# Nanobody substitutions against a Bacillales DUF1878 protein

A helical leucine, set among charged residues near the target's N-terminus, lay at the centre of the site covered by this nanobody (VHH). The target was a DUF1878 domain-containing protein from Bacillales.

Target sequence: MEEQELLDRLDFIEFRQRLLFENNSYARLLFDHEITREQSDRIYDLLDDFRNSIDNGEDVHHGSFEQRIYEIAPHTSGDYHFAESVAKINHERGSYEEVFEHLYGDAPKFQNYINNHNNN

Starting nanobody: EVQLVESGGGLVQPGGSLTLSCAASGFTFSSSIMAWYRQAPGKKRELVAGILGLGPSKYMDSVKGRFTISRDNAKNSVYLQMNSLRAEDTAVYYCATLPFSGGKGNPVWGQGTLVTVSS

Co-folded model of the target and the binder:
């Protein structure tokens, strides 16, 4: 085992322990999909990028968001439910709300969720 | 201030055993990843073993089965039990605390303790 590989394994296990301790929906999503700390940081950077695009008046599309997620975490490639969950769960907790709304706000399958969230 | 103080080094015969200790202060020890490194004369400092705050440990192949890393969070201490020592284990051994953010920061080091394995 190379030194960097050992260090990466220690970091991954530590991150998973932290996710279990936090015990919230987003931590569970990351844990269940075996997301590394580095991948998690890059997902936040992606959410920031989309927020900046929206703030600049640029059109954003769920397909490009999903492809960027697959580039960050290749083992999730094709799992559009994971990408949707990243945006939706952050919306649920009051984070990056405009990102989910611009990417998925018109999707029929999310209309019940959006109606319930807006009424509370 | 982070402080790491190693002890327990000395002269030992091949096949012998030695226990290194590291006393830590100045940071939240119980949640920190701790490690032992070593530096032999003329070589780069190399990782030996690491241990997470809550338990799991990992070893480099050169020491697996012979060395055991452990910690006592109540005493803010980390240990290295070294068995079946060989001449190639001769080095200055350093206690370290590792950064959490994917290993991108530099380790914080102790002063080191010398282990000499010789007939």
């Amino acid at each position: 085992m190379e030194e960097q590989e050992l260090l990466d394994r220690l970091d991954f296990i530590e991150f998973r322990q932290r996710l279990l301790f936090e015990n919230n929906s987003y931590a569970r999503l990351l844990f269940d999909h075996e997301i590394t700390r580095e991948q998690s940081d890059r997902i936040y950077d992606l959410l920031d990028d989309f927020r900046n695009s929206i703030d600049n008046g640029e059109d954003v599309h769920h397909g490009s968001f999903e492809q960027r997620i697959y580039e960050i975490a290749p083992h999730t490639s094709g799992d559009y439910h994971f990408a949707e969950s990243v945006a939706k769960i952050n919306h649920e907790r009051g984070s990056y709300e405009e990102v989910f709304e611009h990417l998925y706000g018109d999707a029929p399958k999310f209309q019940n969720y959006i109606n319930n969230h807006n009424n509370n | 201030e982070v402080q790491l103080v190693e002890s327990g080094g000395g002269l030992v015969q091949p096949g012998g055993s030695l226990t290194l200790s590291c006393a830590a202060s100045g940071f939240t020890f119980s949640s920190s990843i701790m490690a032992w490194y070593r530096q032999a004369p003329g070589k780069k400092r190399e990782l030996v073993a690491g241990i997470l705050g809550l338990g799991p440990s990992k070893y480099m192949d050169s020491v697996k089965g012979r060395f055991t890393i452990s910690r006592d969070n109540a005493k803010n201490s980390v240990y290295l039990q070294m068995n079946s020592l060989r001449a190639e284990d001769t080095a200055v051994y350093y206690c370290a605390t590792l950064p959490f953010s994917g290993g991108k920061g530099n380790p914080v080091w102790g002063q080191g303790t010398l282990v000499t394995v010789s007939s």

All structures, and the effects on binding inferred from them, were computed rather than measured. Numbering runs sequentially along each chain and follows no antibody scheme.

In the starting model, the central leucine, target L10, touched L52 and K58 of the binder's CDR2. Binder framework residues L47, M60 and D61 covered the target's N-terminal end, while I33 of CDR1 rested on target E14. Each step was made on and compared with the parent sequence, meaning the best design up to that point.

## Step 1: L54D

Binder L54, in CDR2, only grazed target Q17 and was changed to aspartate. Predicted binding was reduced, and the parent sequence stayed. The variant could not be placed on the target with confidence, and so marginal an original contact did not explain the loss.

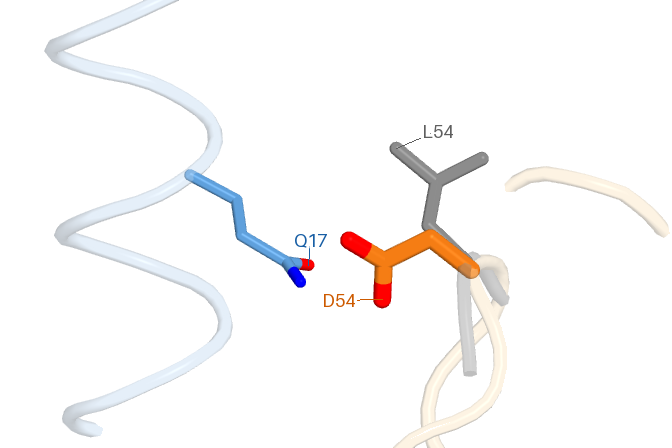
L54D near target Q17, with the variant overlaid on the parent pose (old side chain gray, new one orange, target residues blue). Only one of the repeated predictions is pictured each time, with dashes for its possible hydrogen bonds; the text goes by what most predictions agree on, which may be fewer bonds.

## Step 2: F100Y

This substitution added a hydroxyl to binder F100, a CDR3 residue in faint contact with target D11 and R37. By the model, the variant was less likely to bind, so it was set aside. No reliable pose emerged to show why the hydroxyl was unfavorable in this sequence.

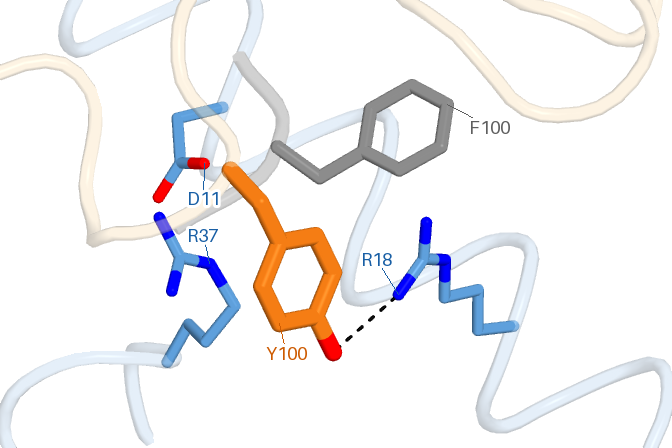
F100Y with target D11, R18 and R37.

## Step 3: I33Y

Tyrosine replaced binder I33, the CDR1 residue lying against target E14. The result was a predicted loss, and isoleucine was kept. The model found no dependable arrangement of the complex, possibly because the aromatic ring needed more room than the target helix left.

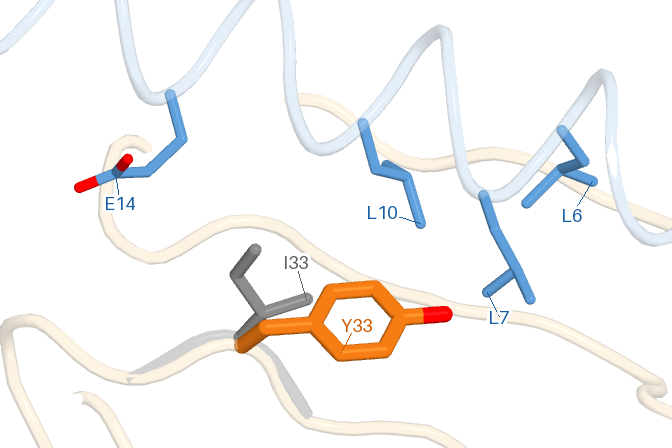
I33Y overlaid on the parent pose, with target L6, L7, L10 and E14.

## Step 4: K58L

Binder K58 in CDR2, which lay on target L6 and L10 with its positive charge close to target R9, became leucine. The modelled interaction got much stronger, and the variant became the parent sequence.

L58 kept both leucine contacts and also packed against R9. Nearby, binder G55 gained a backbone hydrogen bond to target Q17, and binder P56 settled on target I13. Leucine probably relieved the charge repulsion while preserving the nonpolar contact that the lysine's carbon chain had supplied.

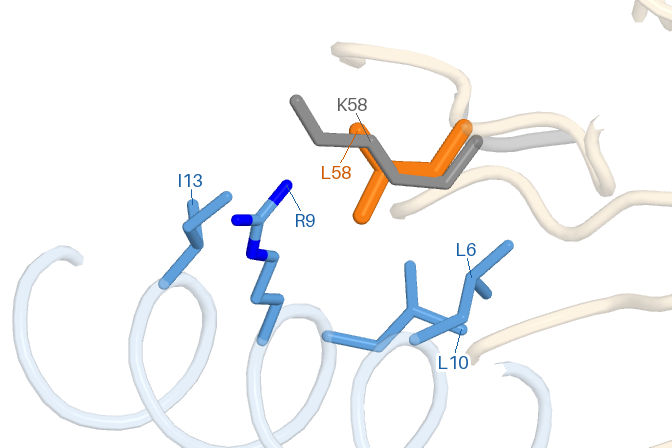
K58L among target L6, R9, L10 and I13.

## Step 5: P56T

Threonine took the place of binder P56, the CDR2 residue resting on target I13. Predicted binding was essentially unchanged, and proline stayed. T56 still touched I13 and hydrogen-bonded to target Q17, and binder D61 gained packing on target M1. However, the bond from binder G55 to Q17 disappeared, so the changes may have cancelled.

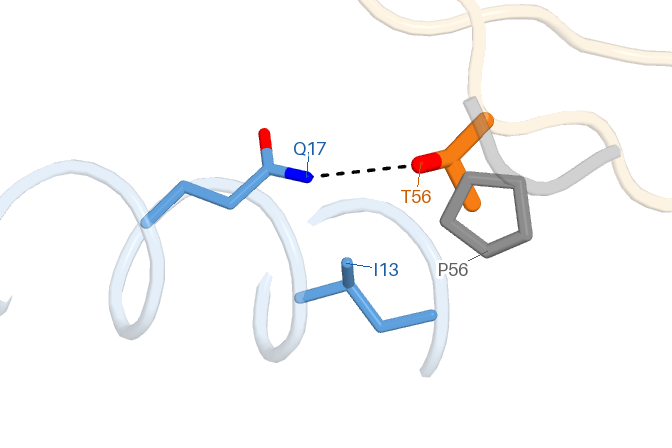
P56T beside target I13 and Q17.

## Step 6: L52K and Y59N

Two binder CDR2 residues changed together: L52, which covered target L10, I13 and E14, became lysine, and Y59, which brushed target L6, became asparagine. A large predicted loss followed, and neither substitution was kept.

There was no trustworthy pose to inspect. Burying a charge against L10 and I13 was a plausible cause, even with acidic E14 nearby, but its effect could not be separated from that of Y59N.

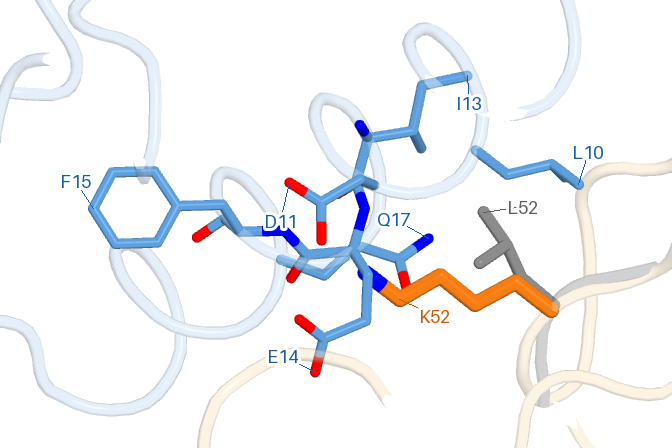
L52K overlaid on the parent pose, with target residues including L10, I13 and E14.

## Step 7: G105L

Binder G105 in CDR3, which had no consistent contact with the target, was changed to leucine. Predicted binding improved, and the substitution entered the parent sequence.

L105 packed against target L7 and D11, and binder F100 now leaned on target R37. The added side chain probably filled unused space beside the helix, and removing a flexible glycine may also have steadied the loop.

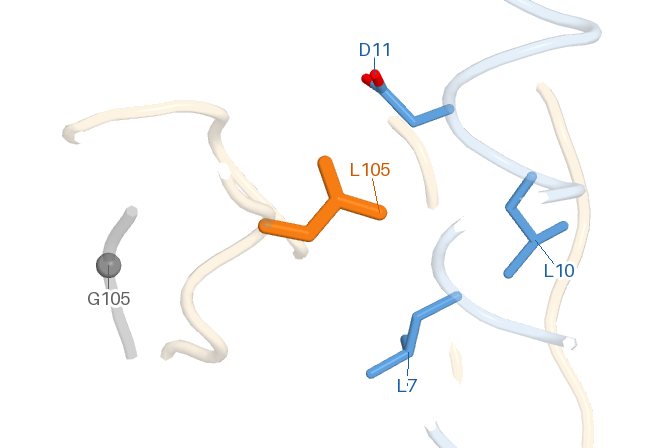
G105L with target L7, L10 and D11, the earlier binder overlaid on the new pose.

## Step 8: L58N

Asparagine replaced binder L58, which sat against target L6, R9 and L10. This variant was expected to be a much weaker binder and was dropped.

N58 still touched L6 and L10 but not R9, and the links from binder G55 to target Q17 and binder P56 to target I13 were lost. Although close to leucine in size, the polar amide was probably a poor partner for the two target leucines.

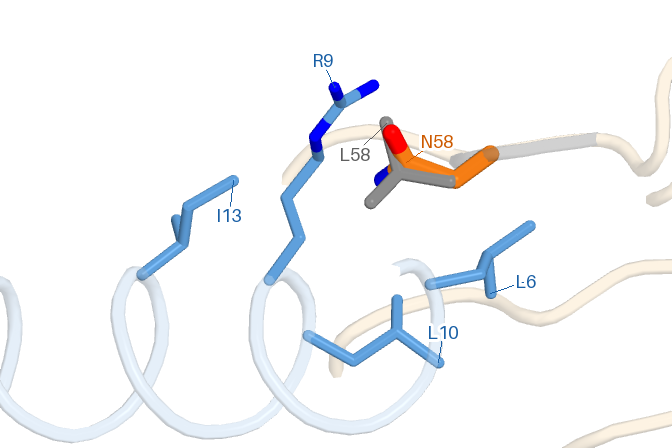
L58N with target L6, R9, L10 and I13.

## Step 9: I51W

Binder I51 in CDR2, only just in reach of target L10, became tryptophan. The modelled interaction got far weaker, leaving the parent sequence in place. No confident complex was obtained. Since isoleucine hardly met the target, the bulky indole may instead have disturbed the nanobody's own packing beneath CDR2.

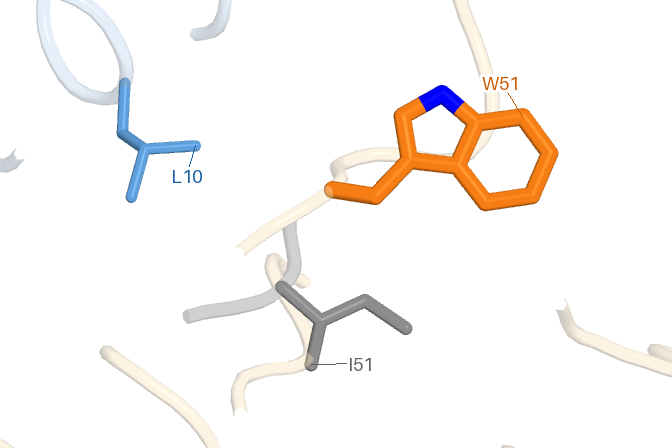
I51W near target L10.

## Step 10: I33D

Aspartate was introduced at binder I33, which in this parent sequence contacted target L10 and E14. Predicted binding fell sharply, and isoleucine stayed. The variant's position on the target was uncertain, but a carboxylate here would probably have been repelled by E14 while offering L10 little nonpolar surface.

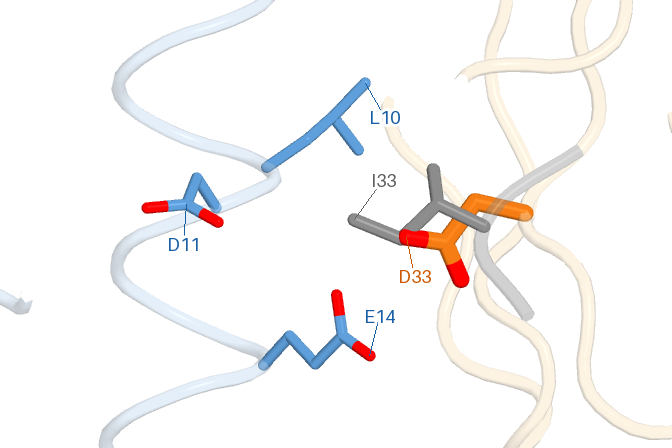
I33D with target L10, D11 and E14.

## Step 11: L58F

Binder L58, in contact with target L6, R9 and L10, was exchanged for phenylalanine. The model rated the variant much less likely to bind, so leucine was retained.

F58 touched target L6, L10 and I13 but left R9. Binder G55 lost its hydrogen bond to target Q17, and binder P56 lost contact with I13. The larger ring may have displaced the neighboring loop, suggesting that shape mattered here as well as hydrophobicity.

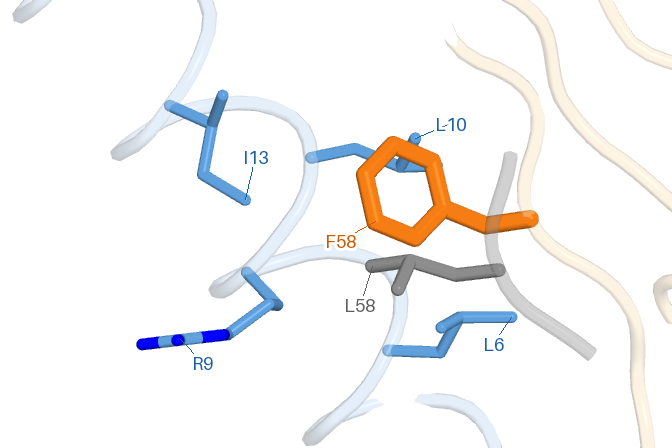
L58F with target L6, R9, L10 and I13.

## Step 12: L98F and L105V

In the binder's CDR3, phenylalanine replaced L98, which skimmed target L7 and L10, and valine replaced L105, which rested on target L7 and D11. The pair brought a large predicted loss and was discarded.

The model settled on no reliable pose. Crowding at position 98, shorter reach at position 105, or both could have been responsible.

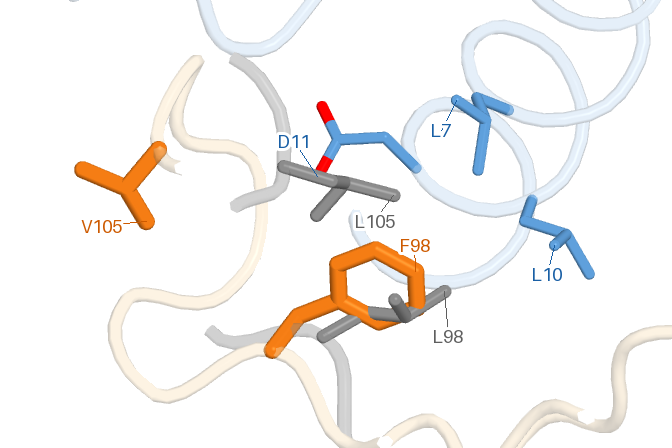
L98F and L105V overlaid on the parent pose, with target L7, L10 and D11.

## Step 13: L105F

Binder L105, lying on target L7 and D11, became phenylalanine. The modelled interaction stayed about as strong, and the parent sequence kept leucine. F105 touched the same two residues, so this position apparently had room for a ring but drew no benefit from it.

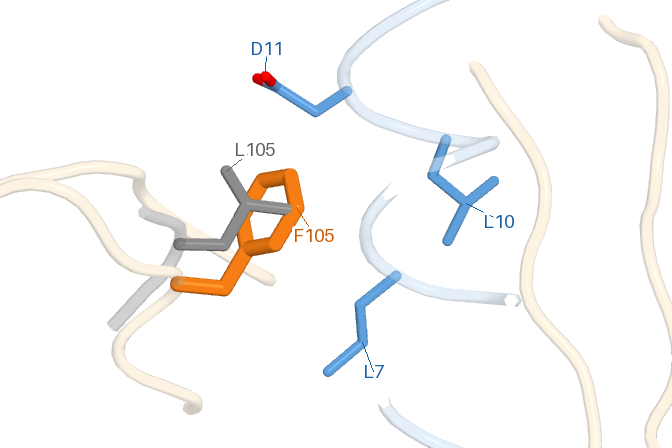
L105F with target L7, L10 and D11.

## Step 14: L54D and F100Y

The substitutions from steps 1 and 2 were combined. In this parent sequence, binder L54 had no steady target partner, while binder F100 packed against target D11 and R37. The outcome was a predicted gain, and both were carried forward.

D54 hydrogen-bonded to target Q17, and Y100 kept the ring's contacts while adding a hydrogen bond to target D41. These bonds apparently outweighed the loss of binder G55's bond to Q17 and binder P56's contact with target I13. Neither substitution could be credited separately. Each had been unfavorable alone in the starting design, so they may have depended on each other or on the support of binder L58 and L105.

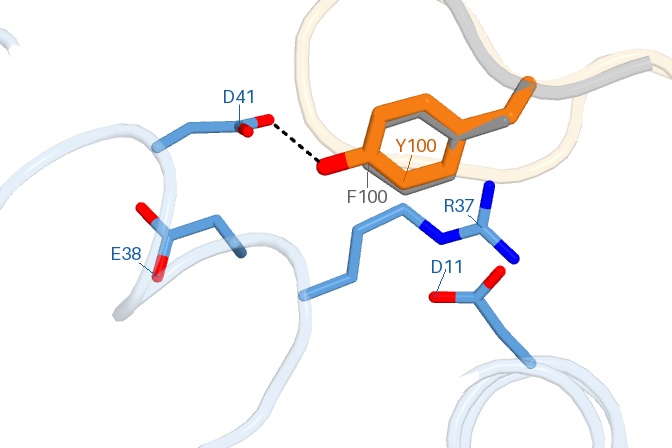
F100Y among target D11, R37, E38 and D41.

## Step 15: S57A

Alanine replaced binder S57, a CDR2 residue without any persistent target contact. Predicted binding was about the same, and serine stayed. A57 likewise had no steady partner, which probably explained the tolerance, although binder L52 lost its contact with target E14.

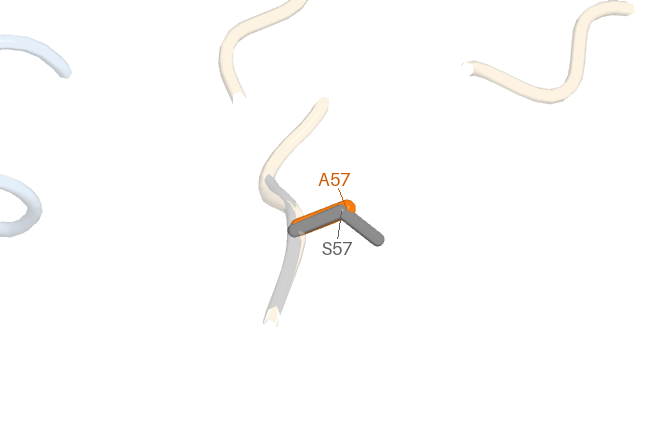
S57A, with no target residue close enough to be drawn.

## Step 16: Y100D

Binder Y100, which lay against target D11 and R37 and hydrogen-bonded to target D41, became aspartate. Predicted binding was greatly reduced, and tyrosine was kept.

D100 touched R37 and formed a salt bridge with it, but the D11 and D41 contacts vanished, and binder L105 came away from target L7. One ion pair apparently could not replace the ring and its hydroxyl, particularly with acidic target residues nearby.

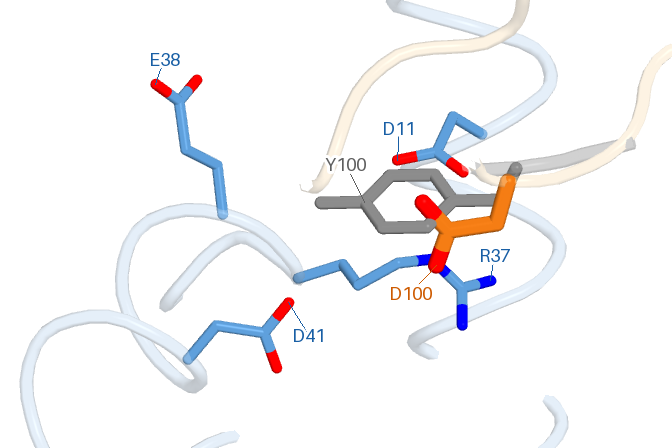
Y100D with target D11, R37, E38 and D41.

## Step 17: Y100S

Serine was substituted for binder Y100, the partner of target D11, R37 and D41. The variant was expected to be a weaker binder and was not adopted.

S100 scarcely reached D11 and R37 and made no bond to D41, while binder L52 lost contact with target E14. A hydroxyl seemed to be of little use without a ring to provide packing and reach.

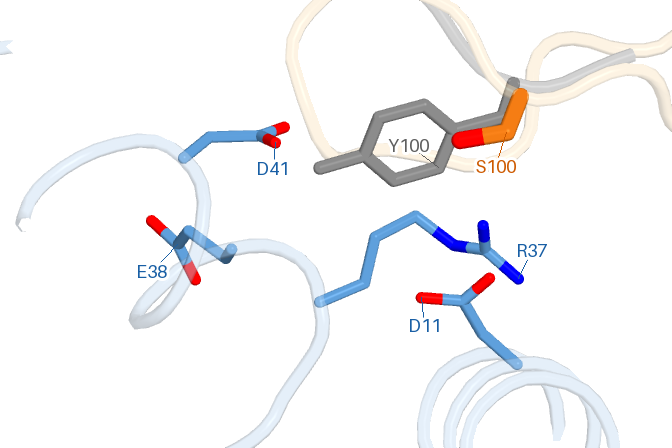
Y100S with target D11, R37, E38 and D41.

## Step 18: Y59F and Y100K

Binder Y59, in glancing contact with target L6, became phenylalanine, and binder Y100, which engaged target D11, R37 and D41, became lysine. The modelled interaction got weaker, so the parent sequence stood.

F59 grazed L6 as before. K100 retained only the R37 contact, bringing two positive charges together. That made lysine the likelier cause, although neither substitution was tested alone.

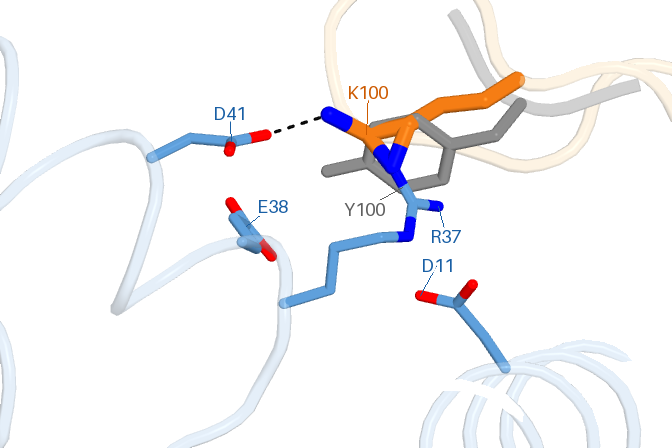
Y100K with target D11, R37, E38 and D41.

## The best design

The best design overall came from step 14 and carried L54D, L58 in place of lysine, F100Y and G105L. It had a confidently modelled interface and was expected to be a much stronger binder than the starting nanobody.

Final nanobody: EVQLVESGGGLVQPGGSLTLSCAASGFTFSSSIMAWYRQAPGKKRELVAGILGDGPSLYMDSVKGRFTISRDNAKNSVYLQMNSLRAEDTAVYYCATLPYSGGKLNPVWGQGTLVTVSS

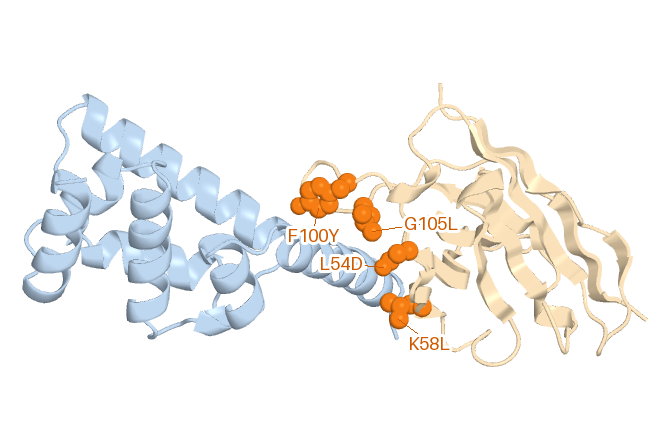
The whole final complex, with the target pale blue, the binder pale orange and side chains that differ from the start as orange spheres.

## What the target wanted from a binder

The predictions favored nonpolar cover along target L6, L7, L10 and I13, supplied by binder I33, L47, L52, L58, M60 and L105. Position 58 preferred leucine to lysine, asparagine or phenylalanine, whereas position 105 accepted leucine or phenylalanine. Framework L47 and D61 also made hydrogen bonds to target E3 and M1, respectively, but the framework was never varied.

Around that core, the models favored tyrosine at binder position 100, spanning target D11, R37 and D41, together with aspartate at 54 for target Q17. This benefit appeared only as a pair, with L58 and L105 already present. Binder positions 56 and 57 tolerated the small substitutions tried.

The predictions argued against tyrosine or aspartate at binder position 33, tryptophan at 51, short polar side chains at 100, and positive charge beside target R9. Lysine at 52 or 100, phenylalanine at 98 and valine at 105 also looked best avoided, though each was tested only alongside another substitution.